Interviewer: What chemical problem does this site pose?

Designer: The target is a DUF448 domain-containing protein from Cellulomonadaceae, and the face in question bristles with arginines: R14, R48, R61, R66, R70, R73 and R76. Between them lie small greasy or neutral patches such as L63, T64, T65, P69 and L80, with an acidic residue, D79, near one edge. A binder has to answer a lot of positive charge and still fill the patches between. The binder here is an antibody Fv, with residues counted straight along each chain, HC for heavy and LC for light. The structures and binding effects we discuss are all calculated; none is a laboratory measurement, and whether any of these designs really binds is unknown.

Interviewer: Here are the two sequences we start from.

Target: MSTHVPIRSCVGCRTKDRRSALVRLVIDHRSDDHPVVTVDRSACAPGRGVWVHEHPRCLDRALTTRAFPRGLRTTRAVDLSQVTEWLHTIRR
Starting Fv, heavy and light chains: VH: QVQLVQSGAEVKKPGASVKVSCKASGYSFKYYAMGWFRQAPGQGLEWIGDIQIEVGITNYNEIFKGKATMTADTSTNTAYMELSSLRSEDTAVYYCSRRTNNGSLDYWGQGTLVTVSS VL: DIQMTQRPDSLSASVGDRVTMSCKSSQSLLDDFIFGDELTWYQQKPGQPPKLLIYWADTRESGVPDRFSGSGSGTDFTFTISSLQPEDIATYYCQNATYLHLTFGQGTKVEIK

Interviewer: Take LC L30D first. The residue sits in CDR-L1 and has no steady contact with the target. What does an acid do there?

Designer: Predicted affinity decreases for this mutant, so the template stays as it is. D30 makes no steady target contact either, so the residue itself doesn't explain the result. Its neighbors do shift: LC F33 loses target S9 and V11, and LC Y99 loses target T65, while LC I34 and F35 pick up other packing. The likeliest reading is an indirect effect through the loop.

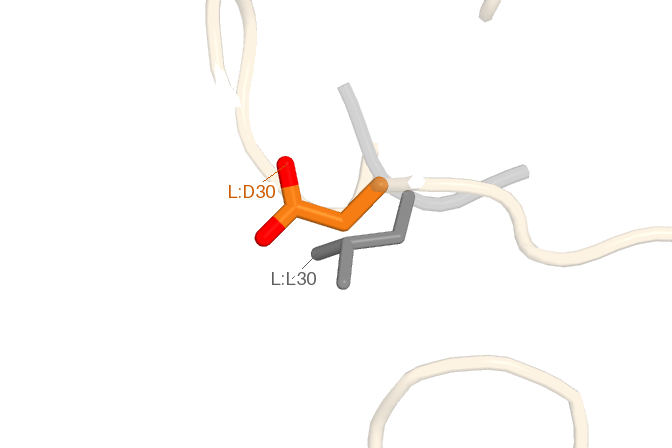
LC L30D in close-up, with the old side chain in gray and the new one in orange, and no target residue near enough to be drawn. These views use one predicted model apiece and draw its polar contacts as dashes; the text goes by what most predictions agree on, which may be fewer bonds.

Interviewer: Next, HC Y31W+LC F33S. Y31, in CDR-H1, packs against target H34, A77 and D79. F33, in CDR-L1, packs against target S9, V11 and R14, and its backbone hydrogen-bonds to target R48.

Designer: The double mutant has lower predicted affinity than the template, and neither replacement is kept. W31 still packs on target H34 and D79 but loses A77. S33 loses all of F33's steady contacts, probably because its side chain is too small and polar to fill that patch. That makes F33S a plausible culprit, but the pair isn't separated here.

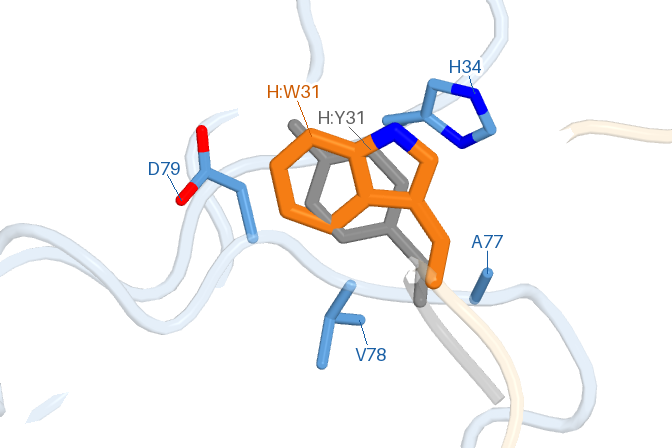
HC Y31W in close-up, with target H34, A77, V78 and D79.

Interviewer: What about HC Y31Q+Y32D? Both are in CDR-H1, and Y32 packs on target A77.

Designer: Predicted affinity decreases sharply, and the template is unchanged. The model can't place this mutant against the target with any confidence, so there are no new contacts to interpret. Two aromatic rings give way to smaller polar side chains, and lost packing may be the reason, but we can't say which replacement matters more.

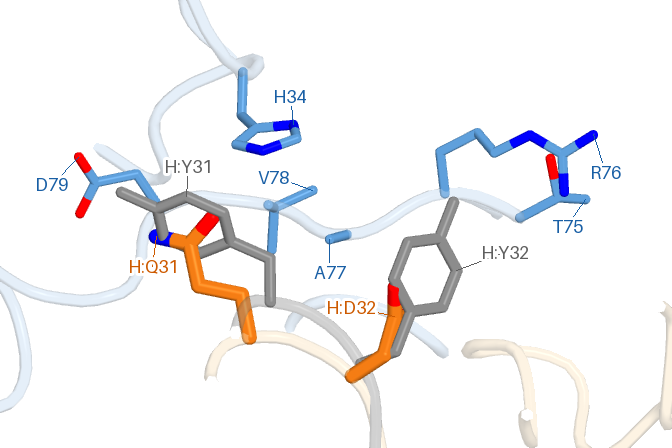
HC Y31Q and Y32D in close-up, with target H34, T75, R76, A77, V78 and D79.

Interviewer: HC Y32V+LC F35W shrinks one side chain and enlarges another. F35 is in CDR-L1, close to target R73 without really engaging it.

Designer: This one also falls below the template in predicted affinity, so both replacements are dropped. Yet V32 keeps its packing on target A77, and W35 gains packing on target R73. One visible loss is elsewhere, where HC S28 gives up its hydrogen bond to target H34. The contacts don't convincingly account for the drop.

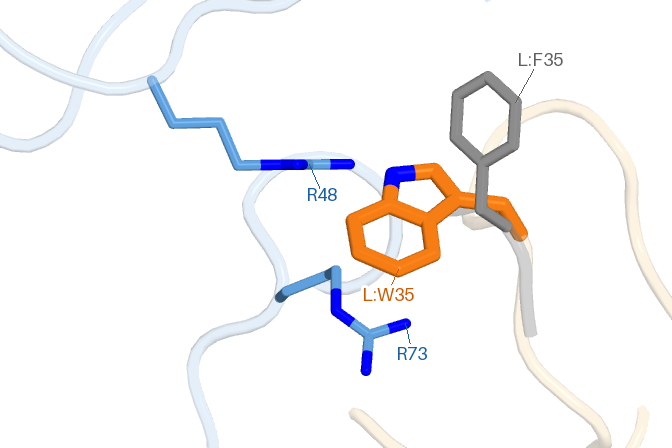
LC F35W in close-up, with target R48 and R73.

Interviewer: Now a single replacement, LC Y99H. Y99 is in CDR-L3 and packs on target T65, R66 and R70.

Designer: Predicted affinity decreases, and Y99 stays in the template. H99 has no steady contact with the target, so the packing across T65 and the two arginines disappears. The smaller ring probably covers less of that surface. A new salt bridge between LC D31 and target R70 doesn't make up the difference.

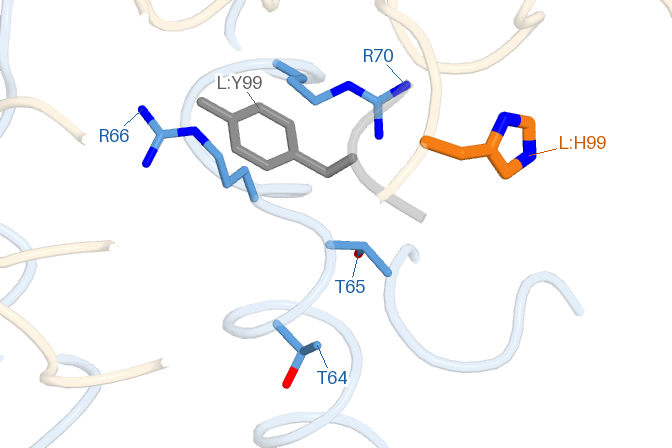
LC Y99H in close-up, with target T64, T65, R66 and R70.

Interviewer: HC Q52V+LC L100P, then. Q52, in CDR-H2, hydrogen-bonds through its side chain to the backbone of target L63 and T64 and also to target R66. L100, in CDR-L3, packs on target R61 and T65.

Designer: There is a large decrease in predicted affinity, and the template carries on without either replacement. The model again finds no reliable placement. V52 can't make Q52's side-chain hydrogen bonds, and proline may disturb the CDR-L3 loop. Either could contribute, and this mutant doesn't tell them apart.

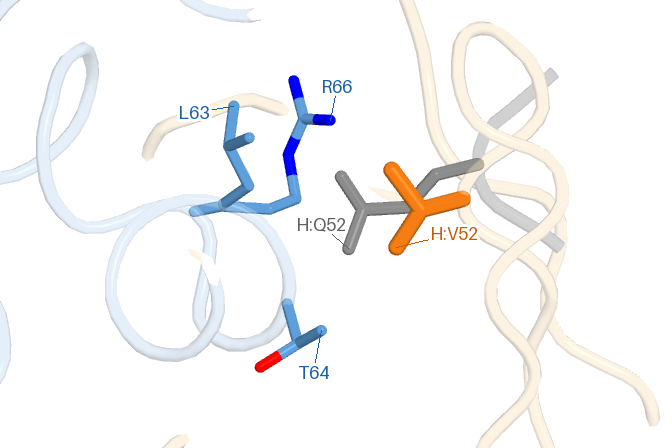
HC Q52V in close-up, with target L63, T64 and R66.

Interviewer: HC E54R+LC D31F+F35Y changes charge on both chains. E54, in CDR-H2, hydrogen-bonds to the backbone of target L80 and S81 but sits near the like-charged target D79. D31, in CDR-L1, forms a salt bridge with target R14.

Designer: The triple mutant is much worse in predicted affinity, and nothing carries over. Its placement is too uncertain to read contacts from. Replacing D31 removes an acid that pairs with an arginine, which is a reasonable suspect. R54 might have been expected to suit D79, but the combination hides whatever it contributes.

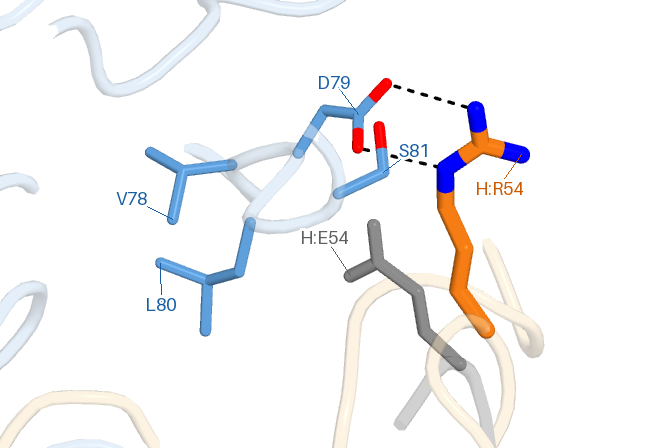
HC E54R in close-up, with target V78, D79, L80 and S81.

Interviewer: HC S28H is another single replacement. S28, in CDR-H1, hydrogen-bonds to target H34.

Designer: Predicted affinity decreases, so serine remains. H28 hydrogen-bonds to target D33 instead, and HC Y31 takes over a hydrogen bond to H34. On paper that looks like a fair exchange, with an extra salt bridge from LC D31 to target R70 besides. The contact list doesn't explain the loss; the bulkier side chain may simply fit less well.

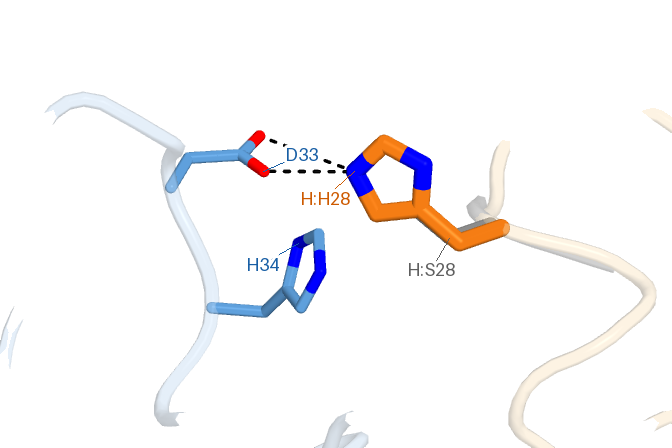
HC S28H in close-up, with target D33 and H34.

Interviewer: HC E54Q returns to the residue beside target D79, this time keeping nearly the same size and removing the charge.

Designer: Predicted affinity increases, and Q54 enters the template. Its side chain hydrogen-bonds to the backbone of target V78 and L80, and it packs on both D79 and L80. The simplest inference is that a neutral amide keeps the hydrogen bonding without the repulsion between two acids. HC Q52 loses its hydrogen bond to target R66 in this model, but the balance is still favorable.

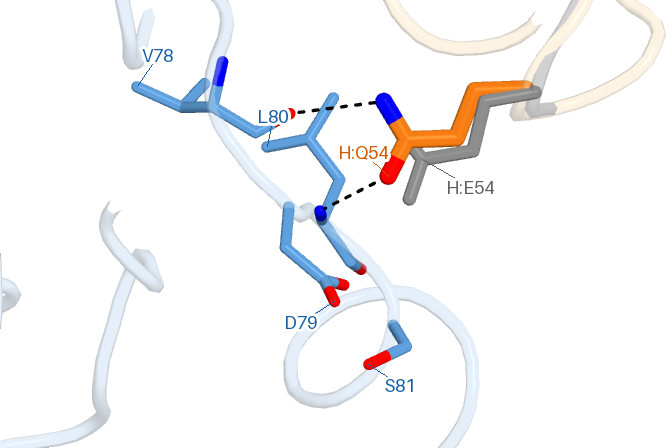
HC E54Q in close-up, with target V78, D79, L80 and S81.

Interviewer: On that template, HC R99S+G103D+LC Y99P. In CDR-H3, R99 lies near the like-charged target R66 and G103 has no steady contact. LC Y99 now packs only on target T65.

Designer: The triple mutant raises predicted affinity, and all three replacements are carried forward. S99 hydrogen-bonds to target R66, D103 forms salt bridges with target R66 and R70, and P99 packs on target T65 and R70. Swapping a positive charge for a neutral side chain and adding an acid plausibly suits this arginine cluster. The three come together, so none can be credited alone.

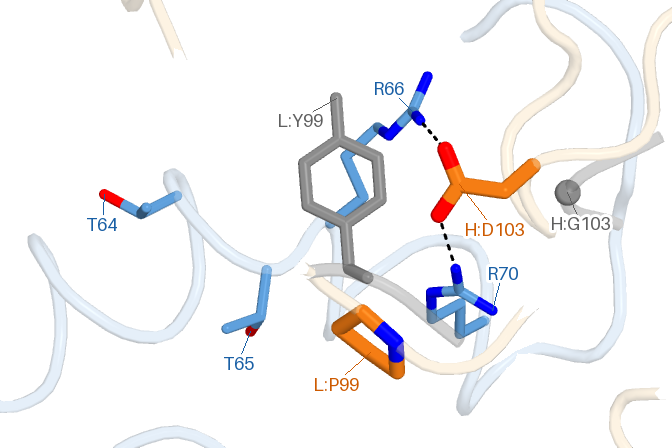
LC Y99P and HC G103D in close-up, with target T64, T65, R66 and R70.

Interviewer: HC N101L+LC Y55R+A97G follows. N101, in CDR-H3, packs on target P69 and T75, and its side chain hydrogen-bonds to the backbone of T75 and R76. Y55 is a framework residue near T75, and A97, in CDR-L3, hydrogen-bonds to target R70 through its backbone.

Designer: Predicted affinity decreases, and the template keeps all three original residues. L101 retains the packing on P69 and its own backbone's hydrogen bond to R70, but loses the packing on T75 and the side-chain hydrogen bonds. Leucine has no polar group to replace them, which may be the main cost. R55 and G97 contact the target much as their predecessors do, though their effects aren't isolated.

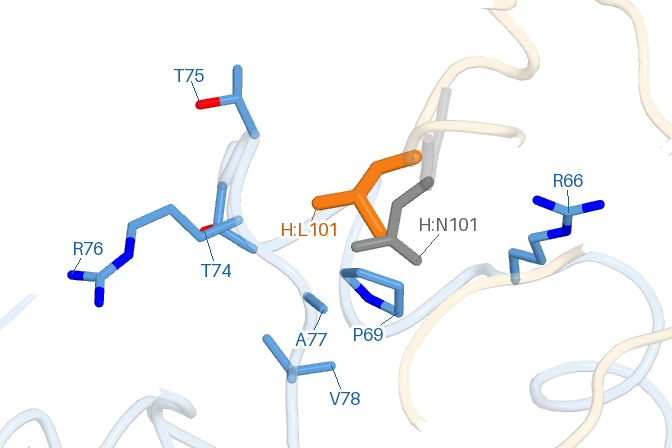
HC N101L in close-up, with target R66, P69, T74, T75, R76, A77 and V78.

Interviewer: HC Y31F+S99M+LC P99D removes a hydroxyl in CDR-H1, puts a greasy side chain where S99 hydrogen-bonds to target R66, and places an acid in CDR-L3 near target R70.

Designer: It ranks below the template in predicted affinity, and none of it is kept. F31 holds the same packing on target H34 and D79. M99 loses the hydrogen bond and hardly meets R66, while D99 finds no steady partner despite the nearby arginines. The lost contacts at the two 99 positions are the likelier reason, without a way to divide the blame.

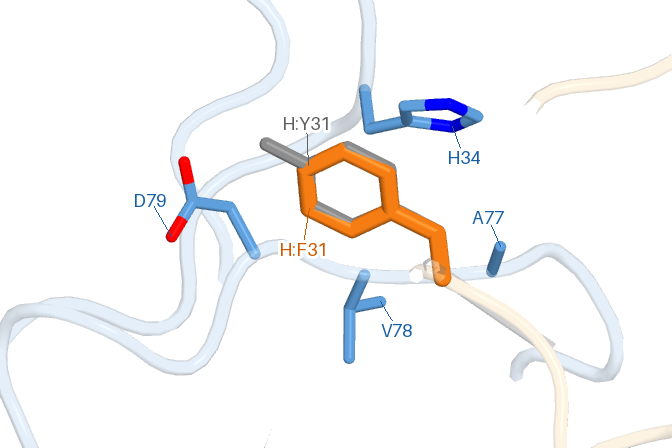
HC Y31F in close-up, with target H34, A77, V78 and D79.

Interviewer: HC T100L+LC F33I puts two aliphatic side chains into the loops. T100, in CDR-H3, hydrogen-bonds to target R66 through its backbone; F33 packs on target S9, C10, V11 and R14.

Designer: Predicted affinity increases, and both replacements join the template. L100 gives up the backbone hydrogen bond but packs on target T75. I33 keeps S9, V11 and R14, losing only C10. Elsewhere, HC Y32 adds packing on target R76 and a hydrogen bond to the backbone of A77, and HC D50 forms a salt bridge with target R66. Better greasy packing is a fair inference, but the gain belongs to the pair.

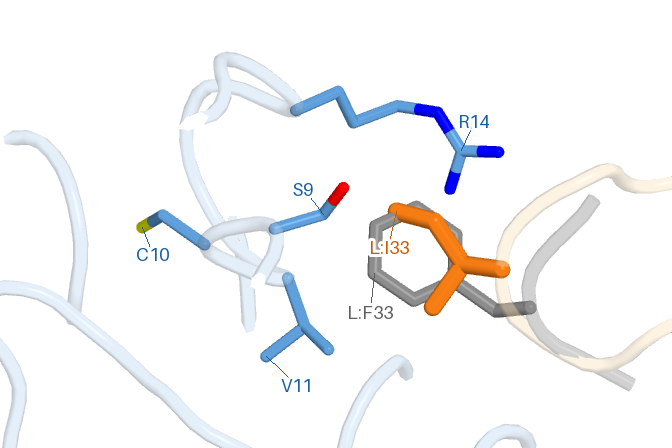
LC F33I in close-up, with target S9, C10, V11 and R14.

Interviewer: HC Q52I+LC I33V revisits two positions. Q52 still hydrogen-bonds to the backbone of target L63 and T64 and packs on R66.

Designer: Predicted affinity is essentially unchanged, so the template stands. I52 loses the hydrogen bonds but packs on target T64 and R66, which may offset them. V33 keeps all of I33's contacts. The HC D50 salt bridge to R66 disappears, while HC S99 and N101 gain hydrogen bonds to target R66 and to the backbone of T74.

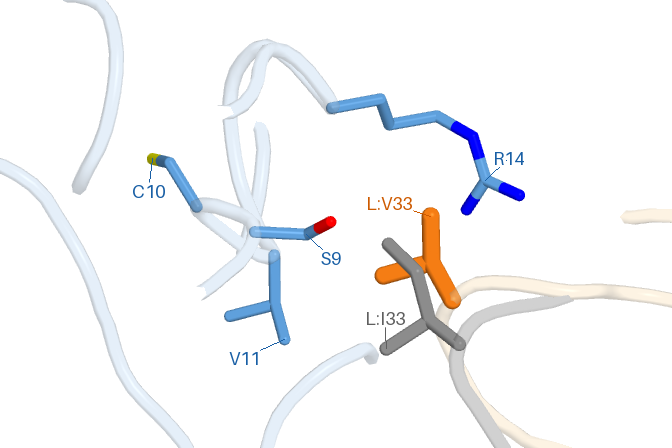
LC I33V in close-up, with target S9, C10, V11 and R14.

Interviewer: HC Y32D+LC D32P brings back an acid at HC 32, now without a change at HC 31. LC D32, in CDR-L1, has a salt bridge with target R14.

Designer: There is no real shift in predicted affinity, and neither replacement is adopted. D32 on the heavy chain hardly meets target A77, and P32 on the light chain loses the salt bridge. New hydrogen bonds from HC N59 to the backbone of target T64, and from the backbone of HC S99 to target R66, may compensate. Y32D is therefore tolerable in this setting, which casts some suspicion on Y31Q in the earlier pair, though the template has changed since.

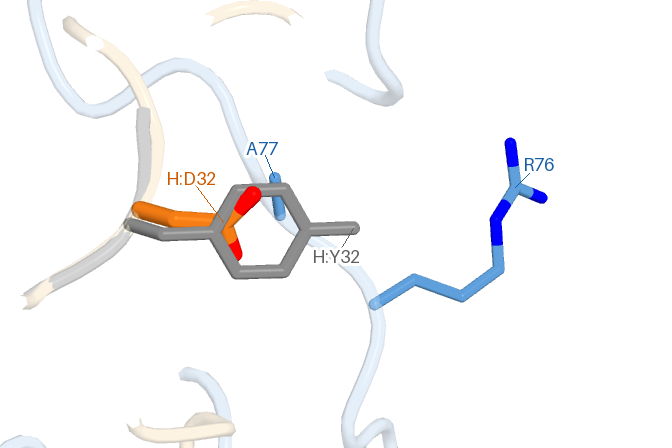
HC Y32D in close-up, with target R76 and A77.

Interviewer: HC Q54K+LC L100P tests a positive charge beside target D79, along with proline in CDR-L3, where L100 packs on target T64 and T65.

Designer: Predicted affinity drops a long way, and the template is untouched. K54 does form a salt bridge with D79, but it loses Q54's hydrogen bonds to the backbone of V78 and L80 and its packing on L80. P100 has no steady contact. The new charge pair evidently doesn't cover the combined losses. L100P also features in the earlier failure with Q52V, so it is under suspicion, but never tested alone.

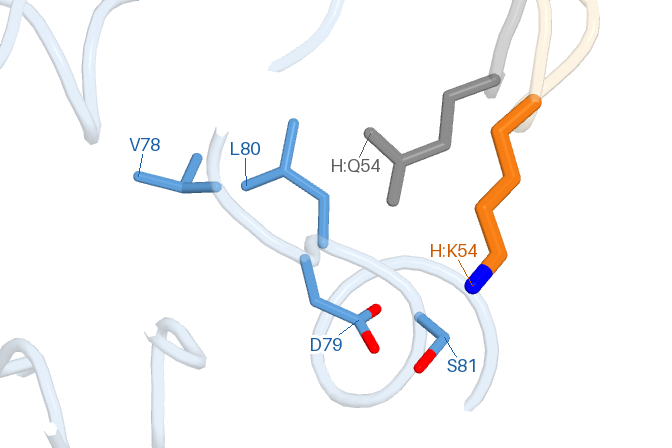
HC Q54K in close-up, with target V78, D79, L80 and S81.

Interviewer: And LC E38N+W56A? E38, in CDR-L1, has a salt bridge with target R70; W56, in CDR-L2, packs on target R73 and T75.

Designer: Predicted affinity holds level, and the template keeps E38 and W56. N38 replaces the salt bridge with a hydrogen bond to R70, while A56 loses the tryptophan's packing. The side chain of HC N101 gains a hydrogen bond to the backbone of target T74, which may help. As a pair, these replacements look tolerable rather than useful.

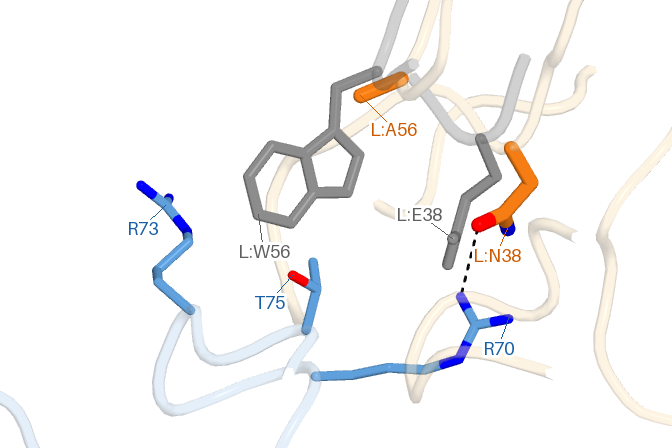
LC E38N and W56A in close-up, with target R70, R73 and T75.

Interviewer: Which design comes out on top?

Designer: The template as it now stands, carrying HC E54Q+R99S+T100L+G103D and LC F33I+Y99P. Its predicted affinity is far higher than the starting design's, and its modelled interface is confident.

Best design, heavy and light chains: VH: QVQLVQSGAEVKKPGASVKVSCKASGYSFKYYAMGWFRQAPGQGLEWIGDIQIQVGITNYNEIFKGKATMTADTSTNTAYMELSSLRSEDTAVYYCSRSLNNDSLDYWGQGTLVTVSS VL: DIQMTQRPDSLSASVGDRVTMSCKSSQSLLDDIIFGDELTWYQQKPGQPPKLLIYWADTRESGVPDRFSGSGSGTDFTFTISSLQPEDIATYYCQNATPLHLTFGQGTKVEIK

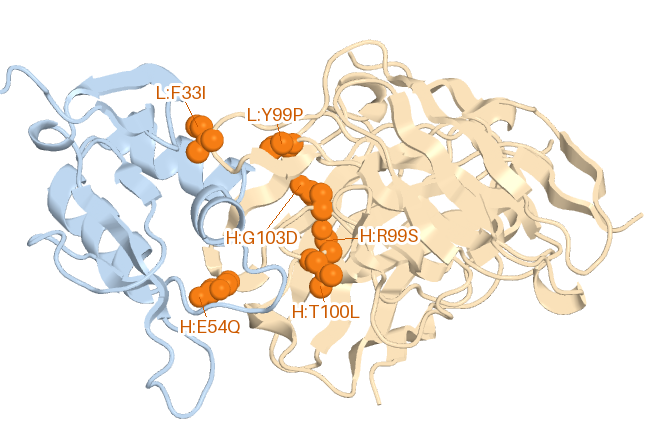
The whole final complex, with the target in pale blue, the binder in pale orange and the side chains that differ from the start as orange spheres.

Interviewer: So what does this target want from a binder?

Designer: The predictions favor acids and neutral polar groups facing the arginines. In the final model, HC D50 and D103 reach target R66, D103 and LC E38 reach R70, and LC D31 and D32 reach R14. Not every acid helps, though: LC P99D comes in a losing combination and finds no partner, and LC E38N and D32P sit in mutants that cost nothing overall.

Beside target D79, the favored side chain at HC 54 is a neutral glutamine that hydrogen-bonds to the backbone and packs on L80. Glutamate there is predicted to be weaker, and both positively charged versions appear in mutants that fall far behind. At HC 101, asparagine's mix of packing and hydrogen bonding looks worth keeping.

The patches want greasy contact: isoleucine or valine at LC 33 against target S9, V11 and R14, and leucine at LC 100 against T64 and T65. An aromatic at HC 31 looks prudent beside H34 and D79, while HC 28 favors a small serine over histidine. At LC 99, proline belongs to a winning combination, and histidine loses to tyrosine in the original setting.

The things to avoid, as far as the predictions go, are a small polar side chain at LC 33, proline at LC 100, and positive charge at HC 54 even with an acid next door. Each of those warnings comes from combined replacements, so each remains a strong suspicion rather than a settled rule.